User: The target is a MaoC-like domain-containing protein from Actinomycetes.

Target sequence: MTTMLSPAVGDSLPEFTRTTDFAHWNRYAAVNDEFVPIHMDEEAGRAAGYSGAFGMGNLQWAYLHNLVRDWLGGAGRIVSLRCQFRAVNTRGMTVCARGTVTAVRVEDGVRLVDLDVWTEDQDGNQIAPGKAVVELD

Starting minibinder: GRYNVFTYTDEDGKERSVPLPVPDPEDEKDAEEMGRLAEILSSSEIIELAERKLKGYPKPVREFILSNIRKYLKPELQ

The predicted pose of the binder on its target:
Amino acid sequence: MTTMLSPAVGDSLPEFTRTTDFAHWNRYAAVNDEFVPIHMDEEAGRAAGYSGAFGMGNLQWAYLHNLVRDWLGGAGRIVSLRCQFRAVNTRGMTVCARGTVTAVRVEDGVRLVDLDVWTEDQDGNQIAPGKAVVELD
Amino acid sequence: GRYNVFTYTDEDGKERSVPLPVPDPEDEKDAEEMGRLAEILSSSEIIELAERKLKGYPKPVREFILSNIRKYLKPELQ
Repeated sequence: MTTMLSPAVGDSLPEFTRTTDFAHWNRYAAVNDEFVPIHMDEEAGRAAGYSGAFGMGNLQWAYLHNLVRDWLGGAGRIVSLRCQFRAVNTRGMTVCARGTVTAVRVEDGVRLVDLDVWTEDQDGNQIAPGKAVVELD
Repeated sequence: GRYNVFTYTDEDGKERSVPLPVPDPEDEKDAEEMGRLAEILSSSEIIELAERKLKGYPKPVREFILSNIRKYLKPELQ
């Protein structure tokens, strides 16, 4: 182990922030095999009853993984990360992924950290709340 | 194994549907890697990846998807 991460309950993770549009959604669609018309085409979104296209929920989950991975900096791994999709990611929205340490524990000699994680827009409106567990090296 | 139904209009004006596979969002290993790749691959690499993944799909489906990707991901953009 070449990096020592010493989290404490109440610590905030460095944020992960992206201002998103079709380019971000298309990149994720390609890597995740998520080629869904309502995330790629304005008319498809309108035909489905929305004001237009919007970002996939799985991108929020991916951004939460990016938040935690950047914080770990190679000092551990993500054991689990779950979230709920409560609002849509619209074109030009700034998505801010944030997190806080809720517990630090040892289980069978393994250091674990519990996190509250979430995404919100630039105005603080919730998009995707969730929880993560990481294992420290 | 899940599928979205991709619907398109053929040259005769009829709606057609094809299933497209969707990854399981609960697969933690894939989610972390896909989030990483979406951040680090170049636009050209993303376009090549999409072309490979769509190989074998009906031409109208491939053209619809790739035209949308190419519209927003120019090869010279990162």

Advisor: All structures and effects on binding here are a model's predictions, not measurements.

User: What do the binder mutations Asn4Leu and Met34Ala do together?

Advisor: Computed binding stays about level, so the parent is kept. Leu4 lies against target Val36 as the asparagine did, and the smaller Ala34 still reaches target Val31 and Asn32.

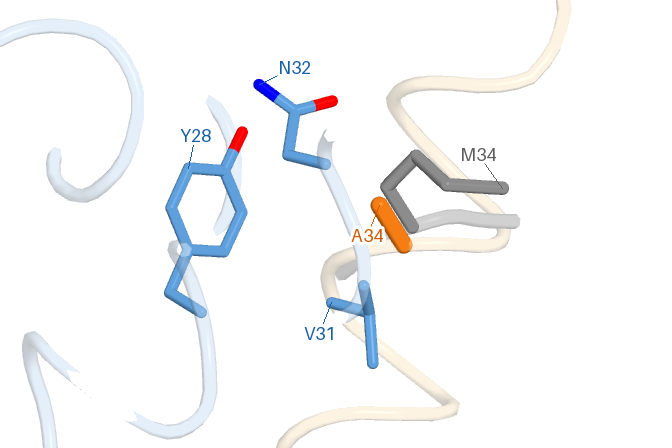
Met34Ala, with the old side chain in gray, the new one in orange, and target Tyr28, Val31 and Asn32 in blue. These views use one predicted model apiece and draw its polar contacts as dashes; the text follows the consensus of the predictions, so the two can differ.

User: What about Arg36Asn?

Advisor: The modelled interface deteriorates. Asn36, in the first helix, keeps the arginine's contact with target Arg69 and even adds a hydrogen bond to it, so the contacts do not explain the loss.

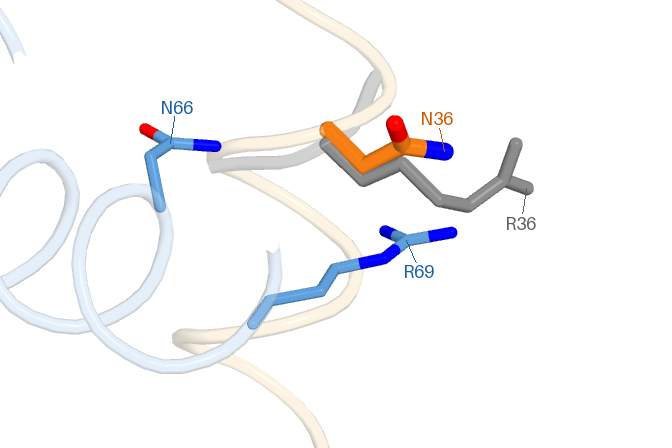
Arg36Asn beside target Asn66 and Arg69.

User: And Ile65Phe?

Advisor: It is predicted to boost binding, and this mutant becomes the parent. The isoleucine in the third helix touches target Phe35 and Met40; phenylalanine keeps both and also reaches target Pro37. The larger ring probably covers this hydrophobic patch more fully.

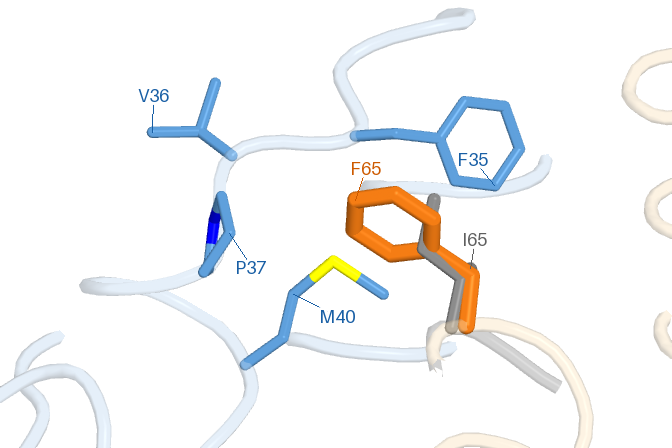
Ile65Phe with target Phe35, Val36, Pro37 and Met40.

User: How does Glu32Tyr fare?

Advisor: Predicted binding is essentially unchanged, and Glu32 stays. Both residues rest against target His65 and Arg69. Tyrosine adds a hydrogen bond to target Asp70, and its backbone bond shifts from target Arg69 to Asn66. Contacts lost by binder Arg36 and Glu39 may offset any gain.

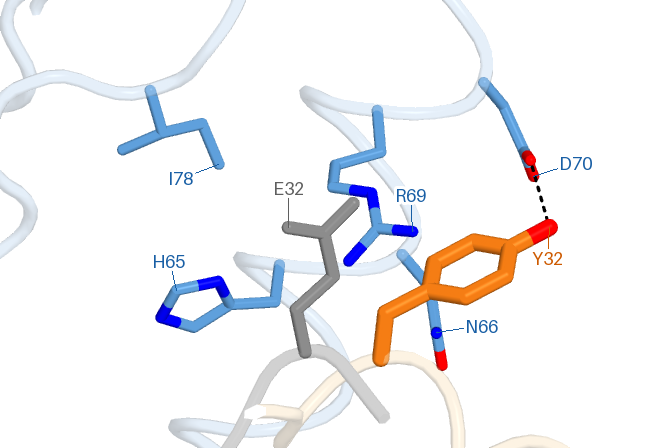
Glu32Tyr among target His65, Asn66, Arg69 and Asp70.

User: What happens with Lys53Ile?

Advisor: Computed binding goes down. Lys53, in the second helix, hydrogen-bonds to the backbone of target Ala30 and Val31. Isoleucine preserves the packing against target Asp33 and Phe35, but its side chain cannot donate hydrogen bonds, which is the likely cost.

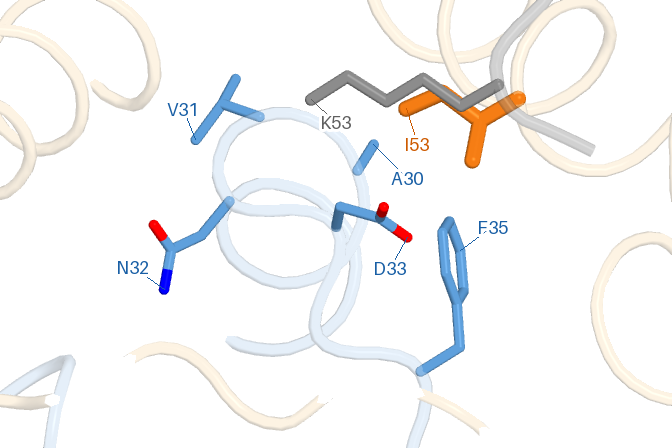
Lys53Ile near target Ala30, Val31, Asp33 and Phe35.

User: And Pro25Asp with Ser42Lys?

Advisor: The modelled interface deteriorates sharply. Pro25 sits in a binder loop against target Trp61, whereas aspartate finds no stable partner. Binder position 42 only grazes target Arg27 either way. Losing the proline's contact with the aromatic ring looks the likelier cause, though the two mutations are not separated.

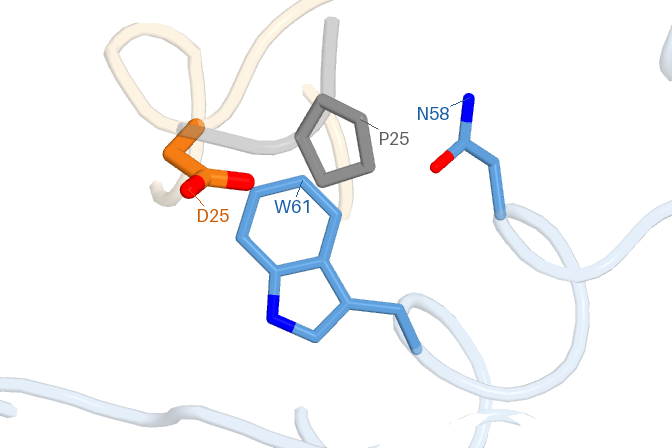
Pro25Asp beside target Asn58 and Trp61.

User: What if Lys53Ile is paired with Leu73Phe?

Advisor: The pair is predicted to diminish binding. Ile53 again forfeits the bonds to the backbone of target Ala30 and Val31. In the loop after the third helix, Phe73 loses the leucine's contacts with target Ala23 and Arg27. Lys53Ile is unfavorable alone, so the share due to Phe73 is unclear.

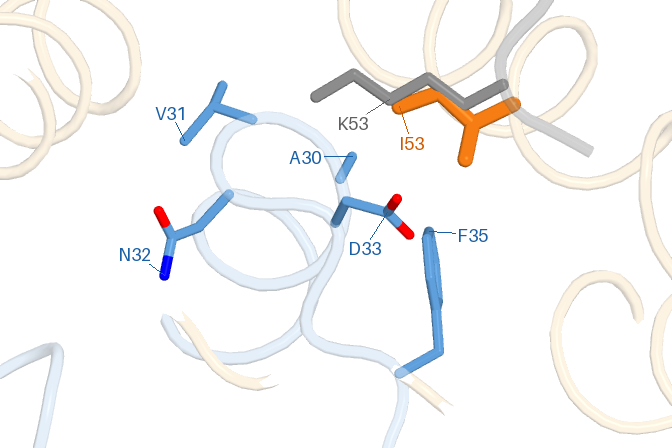
Lys53Ile in the double mutant, with target Ala30, Val31, Asp33 and Phe35.

User: How about Leu41Lys and Ile69Met?

Advisor: Computed binding drops. Lys41 retains the loop's backbone hydrogen bond to target Arg27, and Met69 touches target Asn26 and Met40 as the isoleucine did. Binder Glu39 loses contact with target Phe16, but the contacts give no clear reason to blame either mutation.

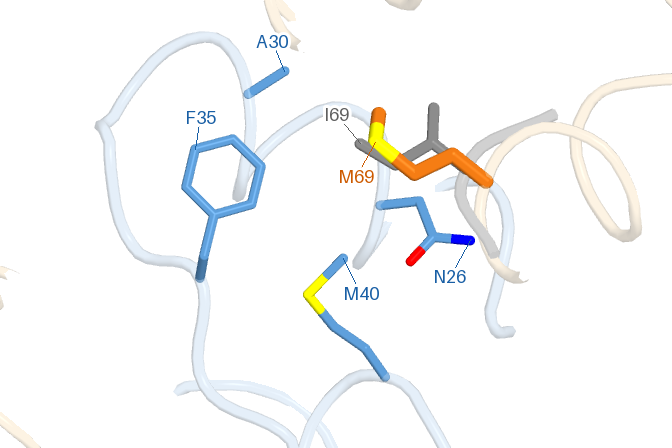
Ile69Met with target Asn26, Ala30, Phe35 and Met40.

User: What does Phe6Leu do?

Advisor: It is predicted to diminish binding. Phe6, on the first strand, lies against target Pro37, which leucine only brushes. Aromatic rings pack well on proline, and leucine probably lacks the reach and flat face to substitute.

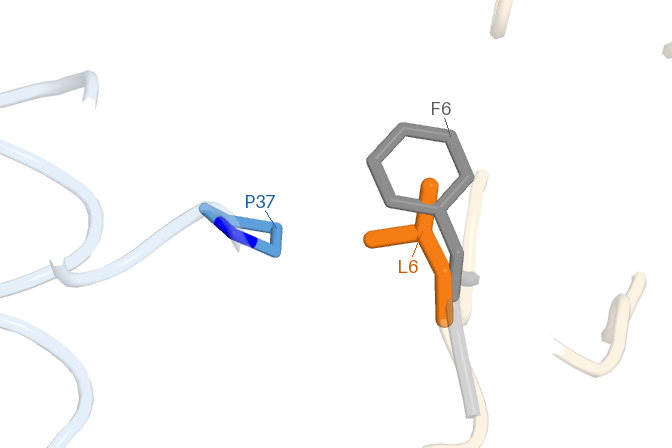
Phe6Leu next to target Pro37.

User: And Lys53Arg together with Phe64Tyr?

Advisor: The modelled interface improves, and both mutations join Phe65 in the parent. Arg53 keeps the lysine's bonds to the backbone of target Ala30 and Val31, along with its packing against target Asp33 and Phe35. Tyr64, in the third helix, still touches target Pro37 and Asp41 and adds a hydrogen bond to that aspartate. Binder Pro23 also gains a backbone bond to target Asn58. The new hydroxyl is a plausible contributor, but neither mutation is tested alone.

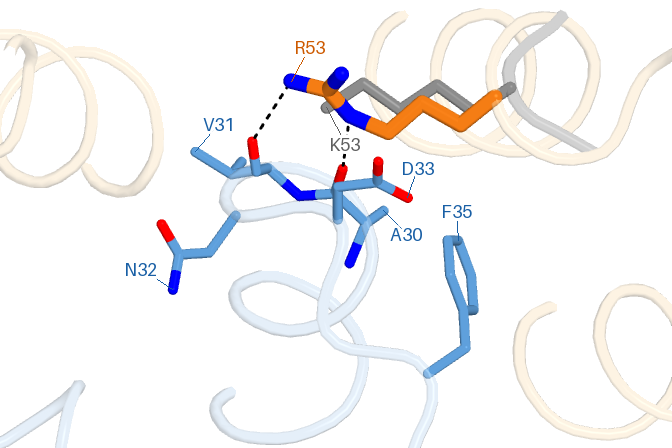
Lys53Arg near target Ala30, Val31, Asp33 and Phe35.

User: What about Pro23Glu?

Advisor: Computed binding goes down. This loop proline nestles against target Asn32, Asp33 and Glu34. Glutamate keeps only the packing on target Asp33 and trades the backbone bond to target Asn58 for one to Asn32. Its negative charge ends up near that aspartate, so repulsion probably adds to the loss.

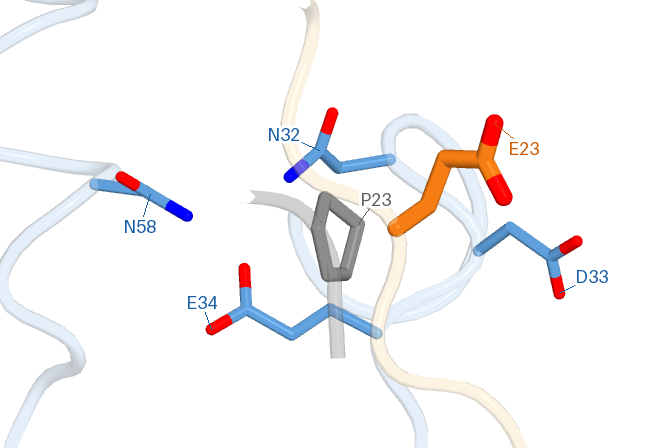
Pro23Glu with target Asn32, Asp33, Glu34 and Asn58.

User: How do Ala50Asp and Leu54Met fare?

Advisor: Predicted binding falls steeply. In the parent, both of these second-helix residues press against target Phe35. The mutant cannot be placed reliably on the target, so its contacts are unknown. Burying a charge beside that ring could be very costly, but Met54 may share the blame.

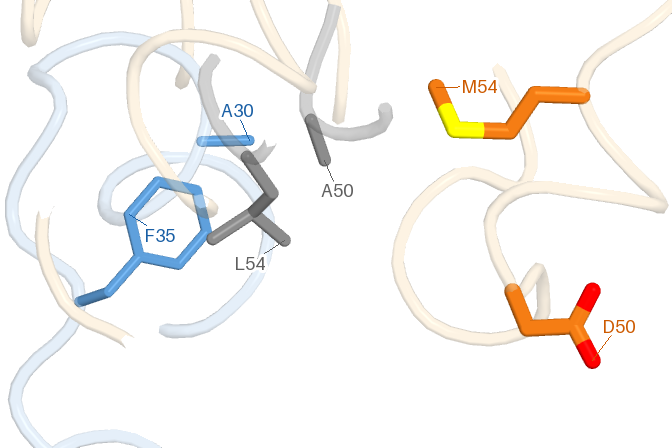
Ala50Asp and Leu54Met overlaid on the parent's pose, with target Ala30 and Phe35.

User: And Phe6Met with Tyr64Thr?

Advisor: The modelled interface deteriorates. Met6 has no lasting contact with the target, and Thr64 still touches target Asp41 but no longer hydrogen-bonds to it. Target Pro37 thus loses two aromatic neighbors at once, which probably matters, though the individual costs are unknown.

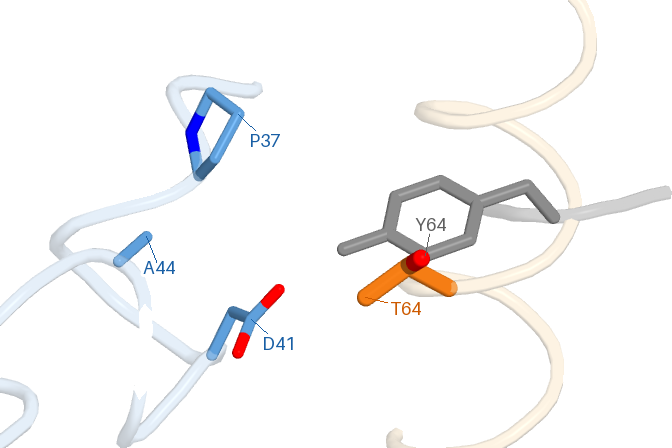
Tyr64Thr beside target Pro37, Asp41 and Ala44.

User: What does Phe6Tyr do?

Advisor: Computed binding holds steady, and the parent keeps Phe6. Tyrosine covers target Pro37 as phenylalanine does, with no new bond from its hydroxyl. Set beside leucine and methionine, it suggests that the ring is what counts.

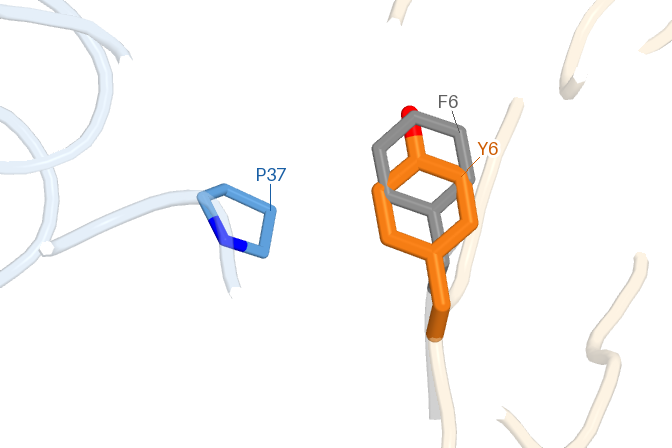
Phe6Tyr next to target Pro37.

User: How about Pro25Glu?

Advisor: This mutation is predicted to diminish binding. Proline rests against target Asn58 and Trp61, while glutamate hardly reaches either, and binder Pro23 loses its backbone bond to target Asn58. As with aspartate here, an acidic side chain seems a poor replacement for a rigid ring that may also shape the loop.

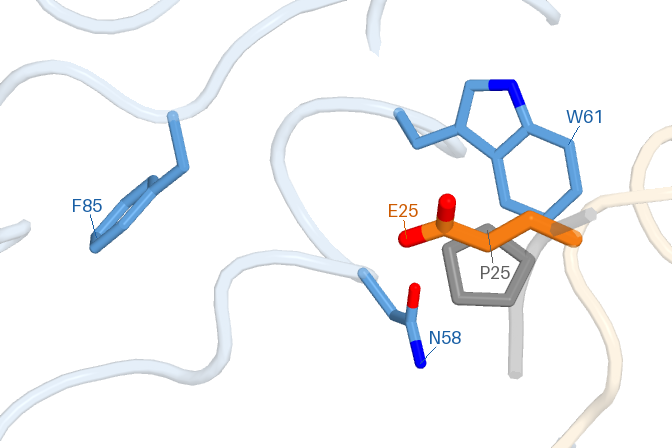
Pro25Glu with target Asn58, Trp61 and Phe85.

User: And Ile46Tyr?

Advisor: The modelled interface is about as good as before, so Ile46 stays. Tyrosine keeps this second-helix position against target Arg27 and extends to target Asn26. Meanwhile binder Asn68 loses its hydrogen bonds to target Asn26 and Met40, perhaps cancelling the extra packing.

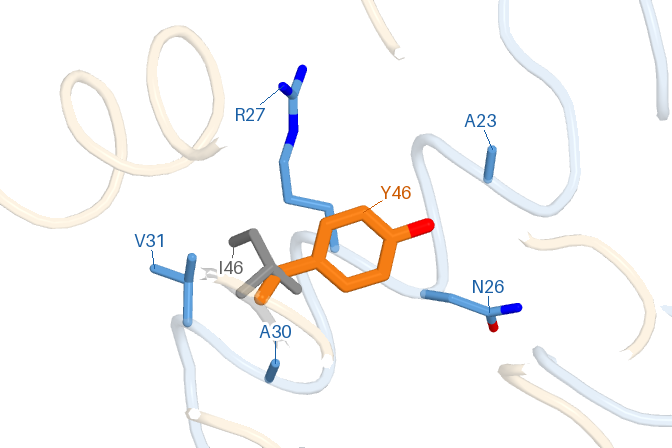
Ile46Tyr among target Ala23, Asn26, Arg27 and Ala30.

User: What happens with Asn68Arg and Ile69Trp?

Advisor: Computed binding declines. In the third helix, Asn68 hydrogen-bonds to target Asn26 and the backbone of target Met40; arginine exchanges both bonds for a salt bridge to target Asp41. Trp69 keeps the isoleucine's contacts, bonds to target Asn26 and reaches target Ala30, yet binder Pro23, Ala38 and Leu73 each lose some packing. Two bulky replacements may disturb how the binder sits.

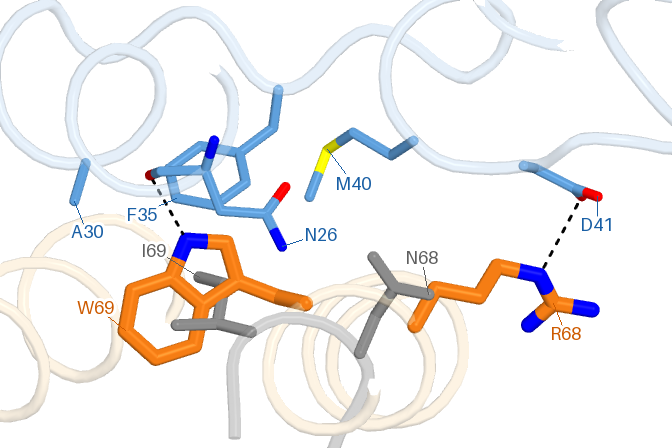
Asn68Arg and Ile69Trp with target Asn26, Ala30, Met40 and Asp41.

User: What about Ala31Asp with Asn68Asp?

Advisor: Together they are predicted to diminish binding. Ala31, in the first helix, touches target Trp61 and His65, but aspartate keeps only the tryptophan. Asp68 still bonds to target Asn26 while losing target Met40 and Asp41. It lacks the amide's hydrogen-bond donor and may be repelled by the target aspartate, although either mutation could be responsible.

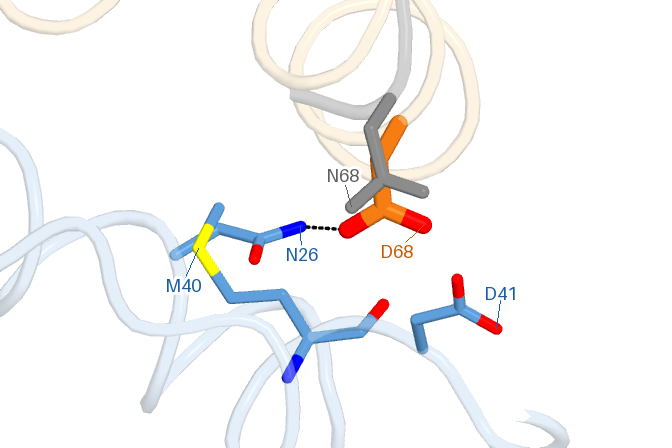
Asn68Asp near target Asn26, Met40 and Asp41.

User: And Asn4Asp with Glu32Leu?

Advisor: The modelled interface deteriorates. Asp4 loses the asparagine's faint contact with target Val36 and Pro37. Leu32 stays against target Arg69 and Ile78 and adds target His65, but its backbone bond to that arginine disappears, as does the packing of binder Arg36 there. A looser hold on target Arg69 may contribute, but neither mutation is isolated.

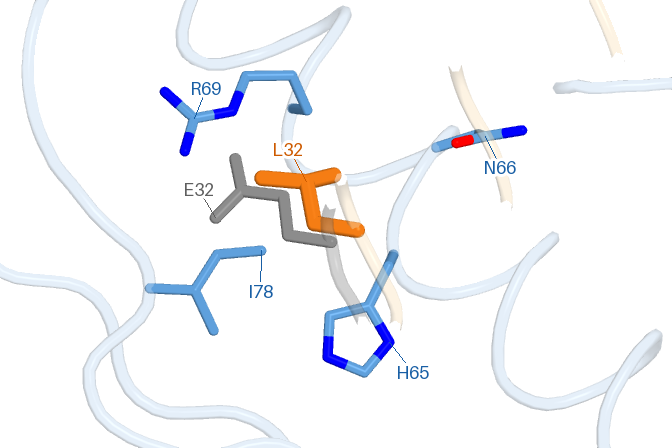
Glu32Leu among target His65, Asn66, Arg69 and Ile78.

User: Which design comes out best overall?

Advisor: The one carrying Ile65Phe, Lys53Arg and Phe64Tyr. Its computed binding is better than the starting design's, and its interface is predicted with confidence.

Final sequence: GRYNVFTYTDEDGKERSVPLPVPDPEDEKDAEEMGRLAEILSSSEIIELAERRLKGYPKPVREYFLSNIRKYLKPELQ

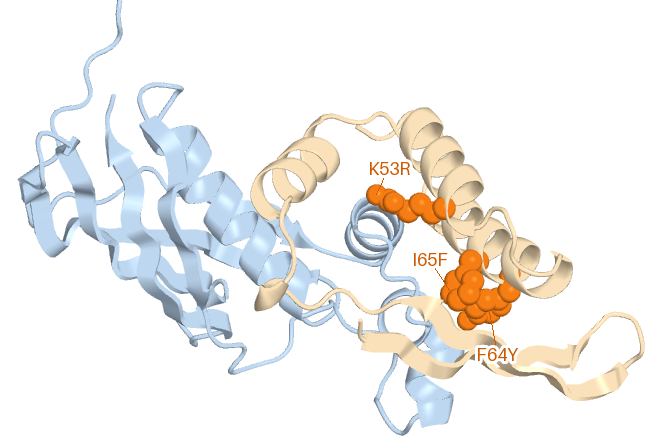
The final complex, with the target in pale blue, the binder in pale orange and the mutated side chains as orange spheres.

User: What does this target want from a binder?

Advisor: The predictions favor hydrophobic cover over target Phe35, Pro37 and Met40. Binder Phe65 is the one gain traced to a single mutation. Around it, they favor an aromatic ring at binder position 6 and a tyrosine at 64 that can also bond to target Asp41. Binder Ala50 and Leu54 are best left in place, judging from one paired change.

They also favor hydrogen-bond donors facing the target backbone: lysine or arginine at binder position 53 and, on evidence from double mutants, asparagine at 68. The binder loop does best with prolines at 23 and 25, against target Asn32 to Glu34, Asn58 and Trp61.

The predictions argue against acidic residues in place of those prolines, and probably against a charge beside target Phe35 or added bulk at both binder positions 68 and 69. Asparagine in place of binder Arg36 is also disfavored, for no evident reason. Tyrosine is tolerated at binder position 32 or 46, but its new contacts come with losses elsewhere and bring no predicted gain.